# A nanobody against UPF0301 protein H0U22_07275

The target is UPF0301 protein H0U22_07275 from Geodermatophilaceae.

Target sequence: MSPSPTPDRDRQPSTAHLGWAPGAGQDIVAGGLLIAMPVLADPNFSHTVIFVLEHSSDGTVGVVLNRPSEVSLEHVLPTWAPLATGSEFFHVGGPCQTDAALCLARGPLLDARAGIDGGRAELSALGLKPTGPGVFLADLDVEPVPSAQLISDIRVFAGYAGWSAGQLDAEIAEGAWVCLPSLPEDVFTISPATLWRTVLARQRGPLGILRSAPEDPALN

Starting nanobody, numbered sequentially along the chain: EVQLVESGGGVVQPGGSLRLSCAASGFTFSDYVMYWYRQAAGIERELIAAISSGGAAVYVDSVKGRFTISRDNSENTMYLQMNSLRAEDTGLYYCARRLDDDVFSYLPNNRIWGQGTLVTVSS

Backbone model:
Amino acid sequence: MSPSPTPDRDRQPSTAHLGWAPGAGQDIVAGGLLIAMPVLADPNFSHTVIFVLEHSSDGTVGVVLNRPSEVSLEHVLPTWAPLATGSEFFHVGGPCQTDAALCLARGPLLDARAGIDGGRAELSALGLKPTGPGVFLADLDVEPVPSAQLISDIRVFAGYAGWSAGQLDAEIAEGAWVCLPSLPEDVFTISPATLWRTVLARQRGPLGILRSAPEDPALN
Amino acid sequence: EVQLVESGGGVVQPGGSLRLSCAASGFTFSDYVMYWYRQAAGIERELIAAISSGGAAVYVDSVKGRFTISRDNSENTMYLQMNSLRAEDTGLYYCARRLDDDVFSYLPNNRIWGQGTLVTVSS
Repeated sequence: MSPSPTPDRDRQPSTAHLGWAPGAGQDIVAGGLLIAMPVLADPNFSHTVIFVLEHSSDGTVGVVLNRPSEVSLEHVLPTWAPLATGSEFFHVGGPCQTDAALCLARGPLLDARAGIDGGRAELSALGLKPTGPGVFLADLDVEPVPSAQLISDIRVFAGYAGWSAGQLDAEIAEGAWVCLPSLPEDVFTISPATLWRTVLARQRGPLGILRSAPEDPALN
Repeated sequence: EVQLVESGGGVVQPGGSLRLSCAASGFTFSDYVMYWYRQAAGIERELIAAISSGGAAVYVDSVKGRFTISRDNSENTMYLQMNSLRAEDTGLYYCARRLDDDVFSYLPNNRIWGQGTLVTVSS
């Protein structure tokens, strides 16, 4: 999608009136989702669901949720692998720093600890930081033995997706992405192949229609 | 320039005690989670204790009950009180700081390290 060189391009033919147009979701926020719209052909991102880890005036960082790999956690991260109760494999988180890993964790005891006075400071010492509704970043360099009793599942991502300042905003304005609220089951999906359609199917109105679309973006 | 300087290592008998210090400079010490690691010969560094900016402490099982991590933010200094020392506690002890409080601080190899102080527990 190419940007118009004039301000009037947002009025002709405005995609804001079509329901899968720019602005159909919410604003970009850490802990939210970016959903690749069918027109997005970039092989790194076609039909992806991205969890936003950070968003600021300096840019945005996220991980692709629905691209599992064949690389087993057990041989690379043996102390962490038992905590990966829903998926034993790395996920491809994005094209940046693909030899590095990010870890997300969840658990009702993590949620409870984060909700009490002083609990976030304790979690920080354990290398755990809240990053979305029921989702925590986990520092893989902090041994999980003290924290294992708090964690019910993890997902480990090789690499991440990054946008420079203003880049994601421009891509959203061009209709490449829609920002939507996350649920913890999105981040810790056990059904990555259907996640894209599942997230869209929760939406009322025109975005929900995409649940019936073929996976080939050319049919839009 | 960020600097972390460990001190207080030495030779001690089994069952004895040592207190390690980590003097920090070049940053706002009170803003950071601080760590103690140790490295035995031929083994990679292992985390042994961490302390949040607010003073909440965590330990690995092998040192819990014997070691106490603490910090004095007014002196920009972190401590490790080591009691009931055992031969397997022998090693080089490092203090470390996380790079920042952003997502990149959750990538591997995201520590700033001190030079280490040697602890020898001789039987």

All structures and binding changes here come from a computational model assessing predicted interfaces, not from measurements.

## CDR3 and the contacts with the target helix

Round 1 mutates the binder's CDR3 with F104L + N109G, and predicted target engagement improves on the starting design. Leucine rests against target V61 and Y160 as phenylalanine did, and glycine keeps the backbone hydrogen bond to target D141. Nearby, binder P108 picks up target L140 while binder V103 lets go of target L102. The loop may settle more comfortably, though I can't credit either mutation alone. This design becomes the template.

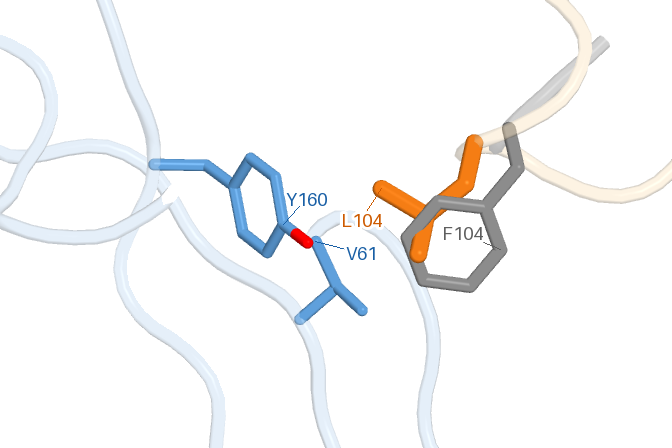
F104L beside target V61 and Y160, with the old side chain gray, the new one orange and target residues blue. Here and below, any dashes link polar atoms that lie close in one sampled model; the text goes by what most predictions agree on, which may be fewer bonds.

Round 2 is G54E in CDR2, and if I had to sum up the prediction in a word, it'd be better. Glycine has no consistent contact, whereas glutamate lies against A121 in a target helix, and binder P108 also reaches target A101. No salt bridge appears, so I suspect packing matters more than charge. G54E joins the template.

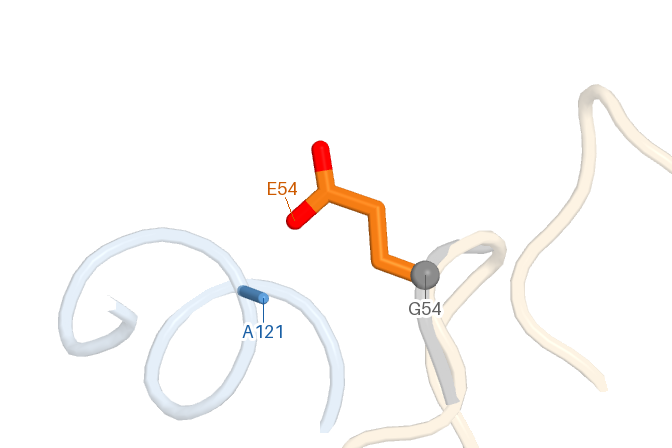
G54E beside target A121.

In round 3, the V33Y + L104V pair severely compromises predicted affinity. In the template, V33 of CDR1 meets target S124, and binder L104 meets target V61 and Y160. The variant can't be placed reliably, so there are no new contacts to read. Tyrosine might crowd the helix, or valine might fall short of its partners. Neither is kept.

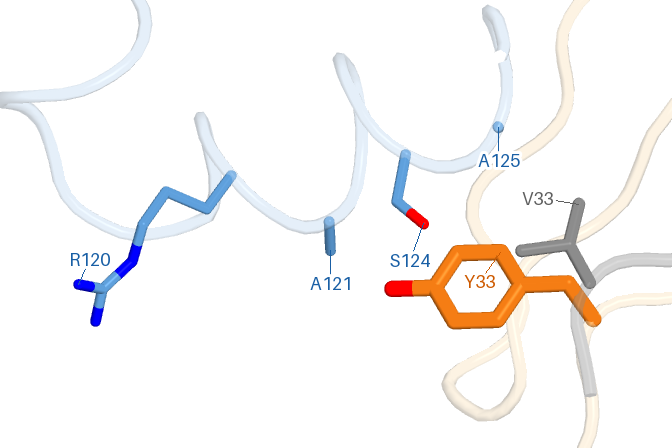
V33Y with target R120, A121, S124 and A125.

With L99K, in round 4, the binder is expected to hold the target about as firmly. Neither side chain makes lasting contact from this CDR3 position, which probably explains why a new charge is tolerated. The template keeps leucine.

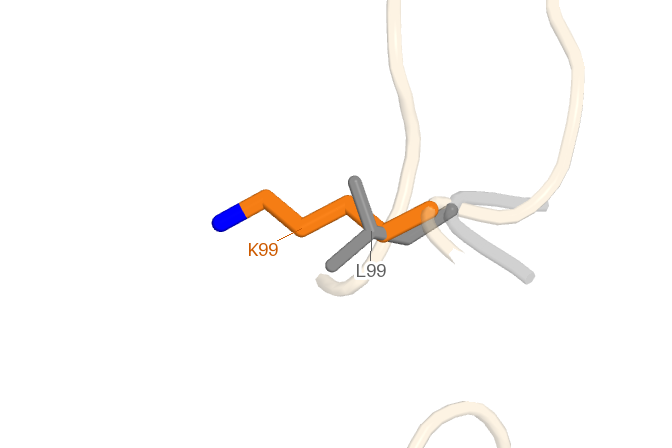
L99K, with no target residue close enough to draw.

Judged against the template, round 5's S52M + Y106S confers greatly diminished predicted binding. Binder Y106 spreads across target K129, L137, A138 and D139, but serine reaches only L137. In CDR2, methionine keeps target A121 and adds A125. Binder V103 gains target V61, yet binder V33 and Y35 come off target S124 and V142, and binder Y37 loses its hydrogen bond to the target's D141 backbone. Either mutation could drive this broad rearrangement, and both are dropped.

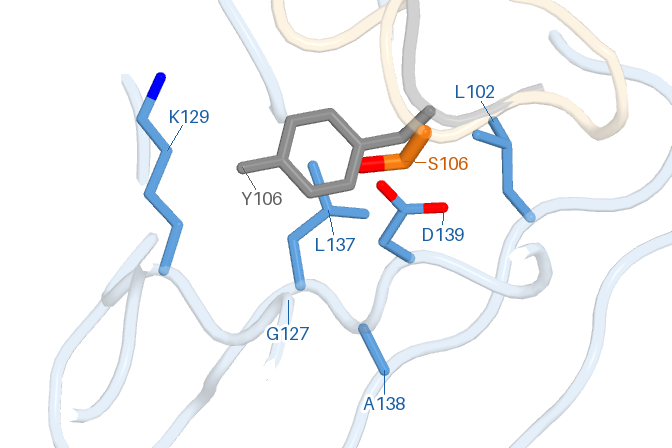
Y106S with target L102, G127, K129, L137, A138 and D139.

## CDR2 along the helix

In round 6's A56V variant, modelled recognition of the target is better. Valine touches the same helix residues as alanine, target A121 and E122, so presumably its extra methyl groups fill out an existing contact. A56V joins the template.

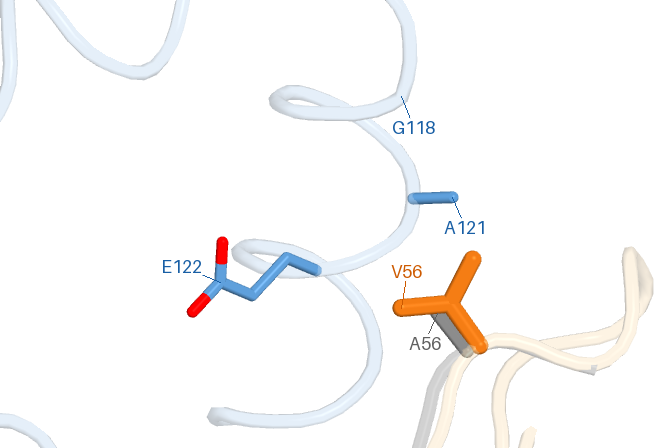
A56V with target G118, A121 and E122.

Round 7 tries I51V, and predicted engagement is comparable to the template's. Both side chains only graze target A125, so trimming one carbon seems to change little at the interface. Isoleucine stays.

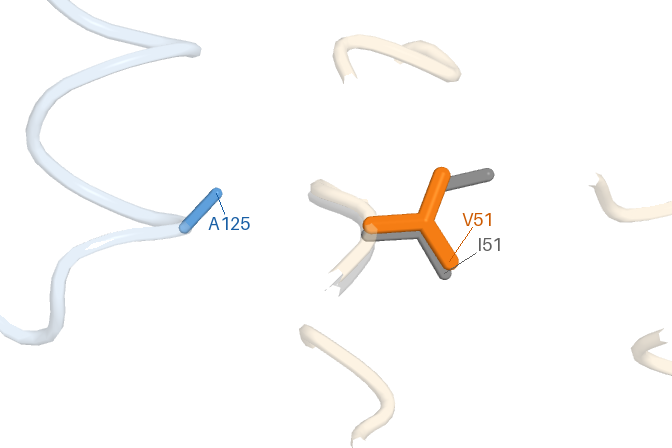
I51V beside target A125.

## CDR3 against the target strands

Round 8 is Y106K, and I'd sum up the prediction as far worse. Tyrosine covers target K129, L137, A138 and D139, while the lysine variant has no trustworthy docked position. A flexible chain probably can't replace the ring's broad face, and its positive charge may sit badly near target K129. The template keeps tyrosine.

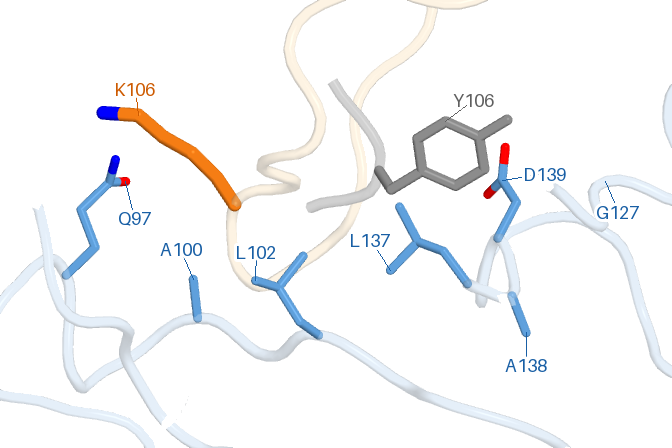
Y106K laid onto the earlier design's pose, with target residues including L102, L137, A138 and D139.

In round 9, the D102F mutation sharply reduces predicted affinity. Aspartate only brushes target E54 and K129, and phenylalanine brushes target E54 alone. Such light contacts don't explain so large a loss. Perhaps aspartate supports the loop's shape or complements the charge of target K129. It stays in the template.

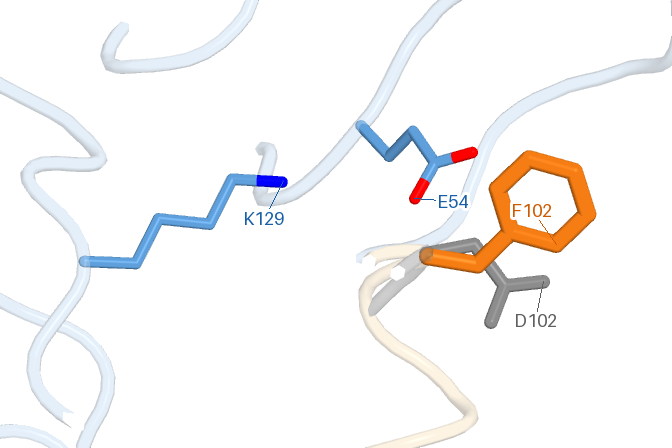
D102F with target E54 and K129.

With E54M + Y106A, in round 10, the binder is expected to hold the target much less firmly. Methionine preserves the contact that binder E54 makes with target A121, but alanine retains only target L137 from tyrosine's footprint. I suspect the missing ring, although the pair doesn't isolate it. Neither mutation is kept.

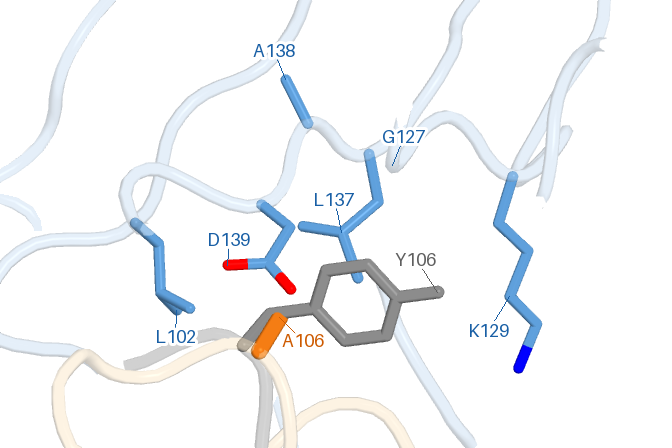
Y106A with target L102, G127, K129, L137, A138 and D139.

Set against the template, round 11's A50I + Y106L gives far weaker computed binding. Binder A50 normally sits against target A125, and binder Y106 across the patch around target L137, but the variant's placement is too uncertain to compare. Isoleucine may be too bulky beside the helix, or leucine may be a poor substitute for a flat ring. The template is unchanged.

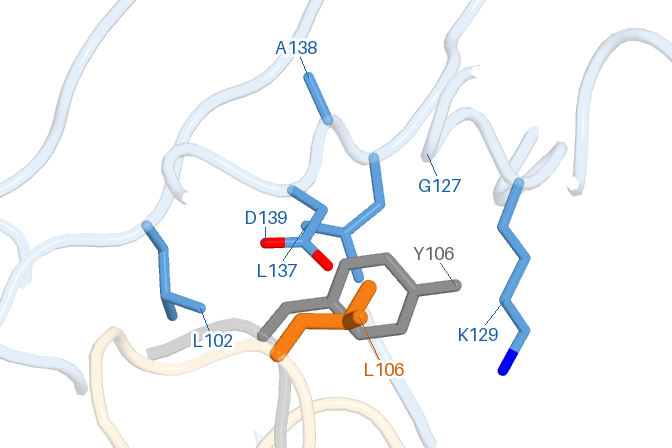
Y106L with target L102, G127, K129, L137, A138 and D139.

## Packing in CDR2 and CDR3

In round 12's V58F variant, predicted recognition is much poorer. Valine in CDR2 spans target A125 and L126, whereas phenylalanine touches only L126. The larger side chain covers less of the helix, which suggests that a compact, branched shape fits this surface better. Valine stays.

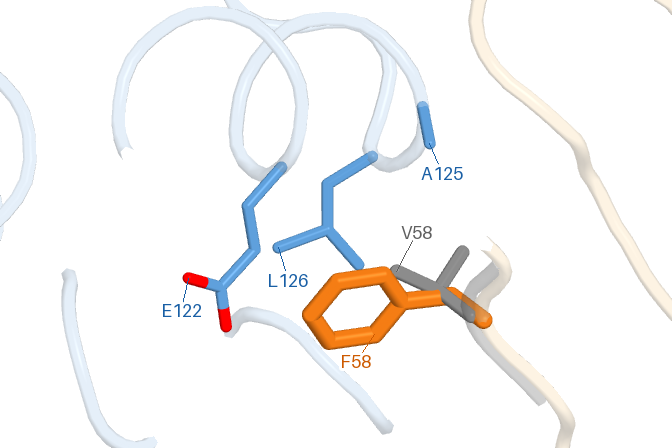
V58F with target E122, A125 and L126.

Round 13 tries L104Y, and modelled engagement falls far below the template's. Tyrosine still meets target V61 and Y160, but neighbouring binder V103 trades target L137 for L102. That L102 contact is also present with the original phenylalanine, so an aromatic ring here may shift the loop, and the hydroxyl may be costly to bury. Leucine stays.

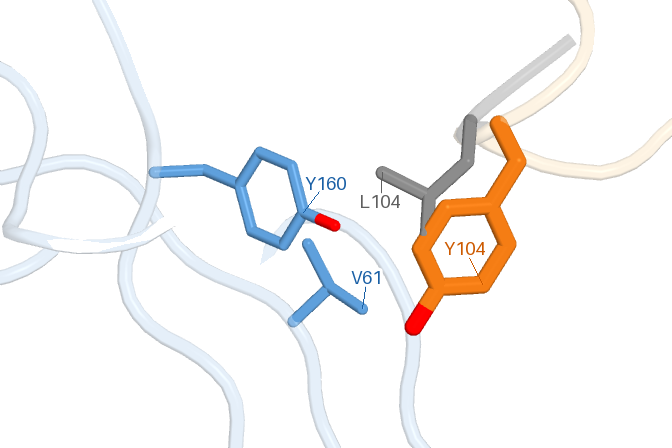
L104Y beside target V61 and Y160.

Round 14 is I51R, and the prediction, in brief, is much worse. The faint contact with target A125 disappears, and binder Y106 loses target A138. Since valine is tolerated here, my guess is that this side chain supports CDR2 from within the nanobody, a role unsuited to a long, charged residue. The mutation is dropped.

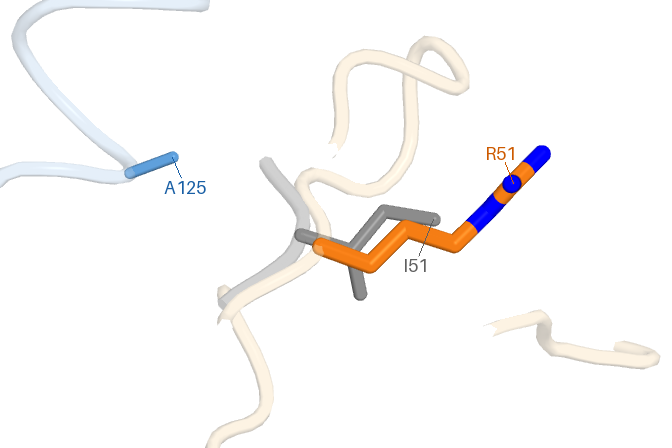
I51R with target A125.

In round 15, the S52T mutation badly compromises predicted affinity. Threonine keeps serine's contact with target A121 and adds A125, but binder E54 comes off target A121. Even one added methyl group may disturb how CDR2 sits on the helix. That would also fit round 5, where methionine likewise reaches target A125. Serine stays.

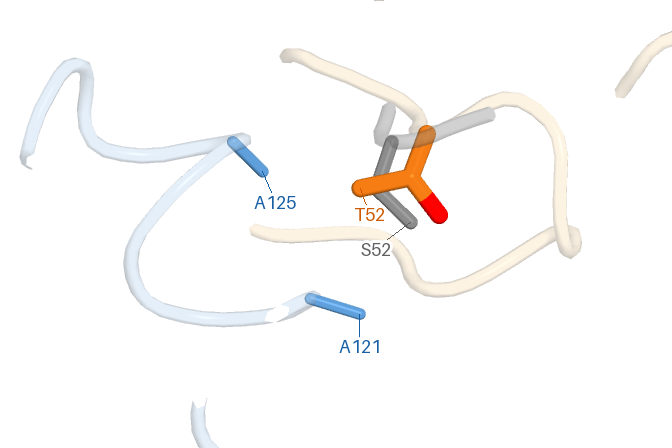
S52T with target A121 and A125.

## The charges around target D139

With R98N + R111K, in round 16, the binder is expected to hold the target less firmly. Both CDR3 arginines form salt bridges with target D139. Lysine preserves its bridge, while neutral asparagine hardly reaches the aspartate. The lost charge pair is the likelier cause, though the lysine may contribute. Both arginines stay.

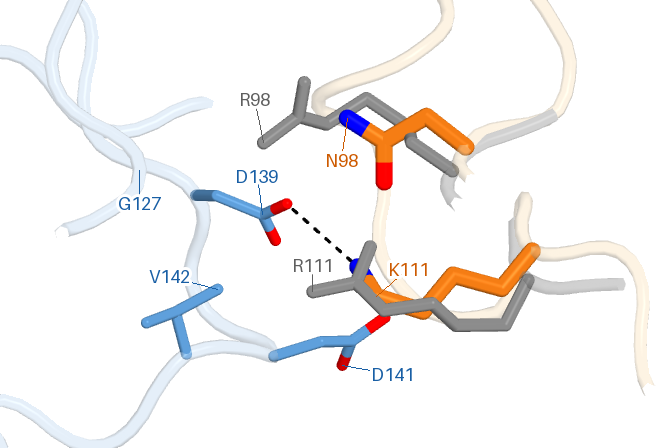
R98N + R111K with target G127, D139, D141 and V142.

## The whole interface

The best design carries G54E + A56V + F104L + N109G. It is predicted to bind far better than the starting nanobody, and its interface is modelled with confidence.

Final sequence: EVQLVESGGGVVQPGGSLRLSCAASGFTFSDYVMYWYRQAAGIERELIAAISSEGVAVYVDSVKGRFTISRDNSENTMYLQMNSLRAEDTGLYYCARRLDDDVLSYLPGNRIWGQGTLVTVSS

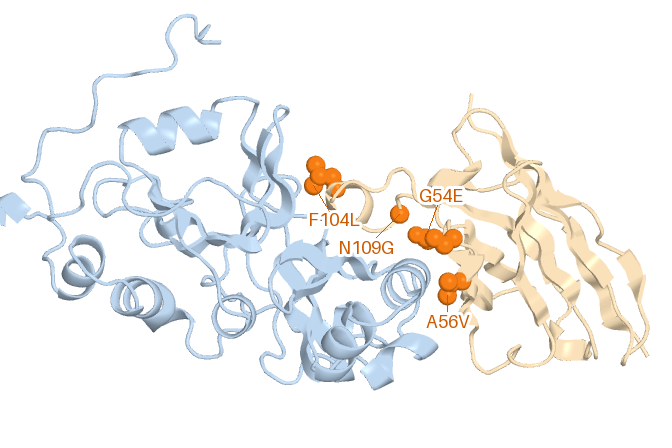
The final complex, with the target pale blue, the binder pale orange and side chains that differ from the start as orange spheres.

Against the target strands, the predictions favor a largely hydrophobic CDR3. Binder Y106 should keep its ring: every variant replacing it fares far worse, though only lysine is tried alone. Binder V103, L107 and P108 extend the packing, and leucine suits position 104 much better than tyrosine. Around this patch, the favored design pairs binder R98 and R111 with target D139, while framework Y37 and the backbone of binder G109 hydrogen-bond to target D141.

Along the target helix, the predictions favor a closely fitted CDR2, with glutamate at 54, valine at 56 and 58, a small serine at 52, and isoleucine or valine at 51. They argue against extra bulk at binder positions 52 and 58. They also disfavor arginine at 51 and phenylalanine at 102, even though those binder positions scarcely touch the target.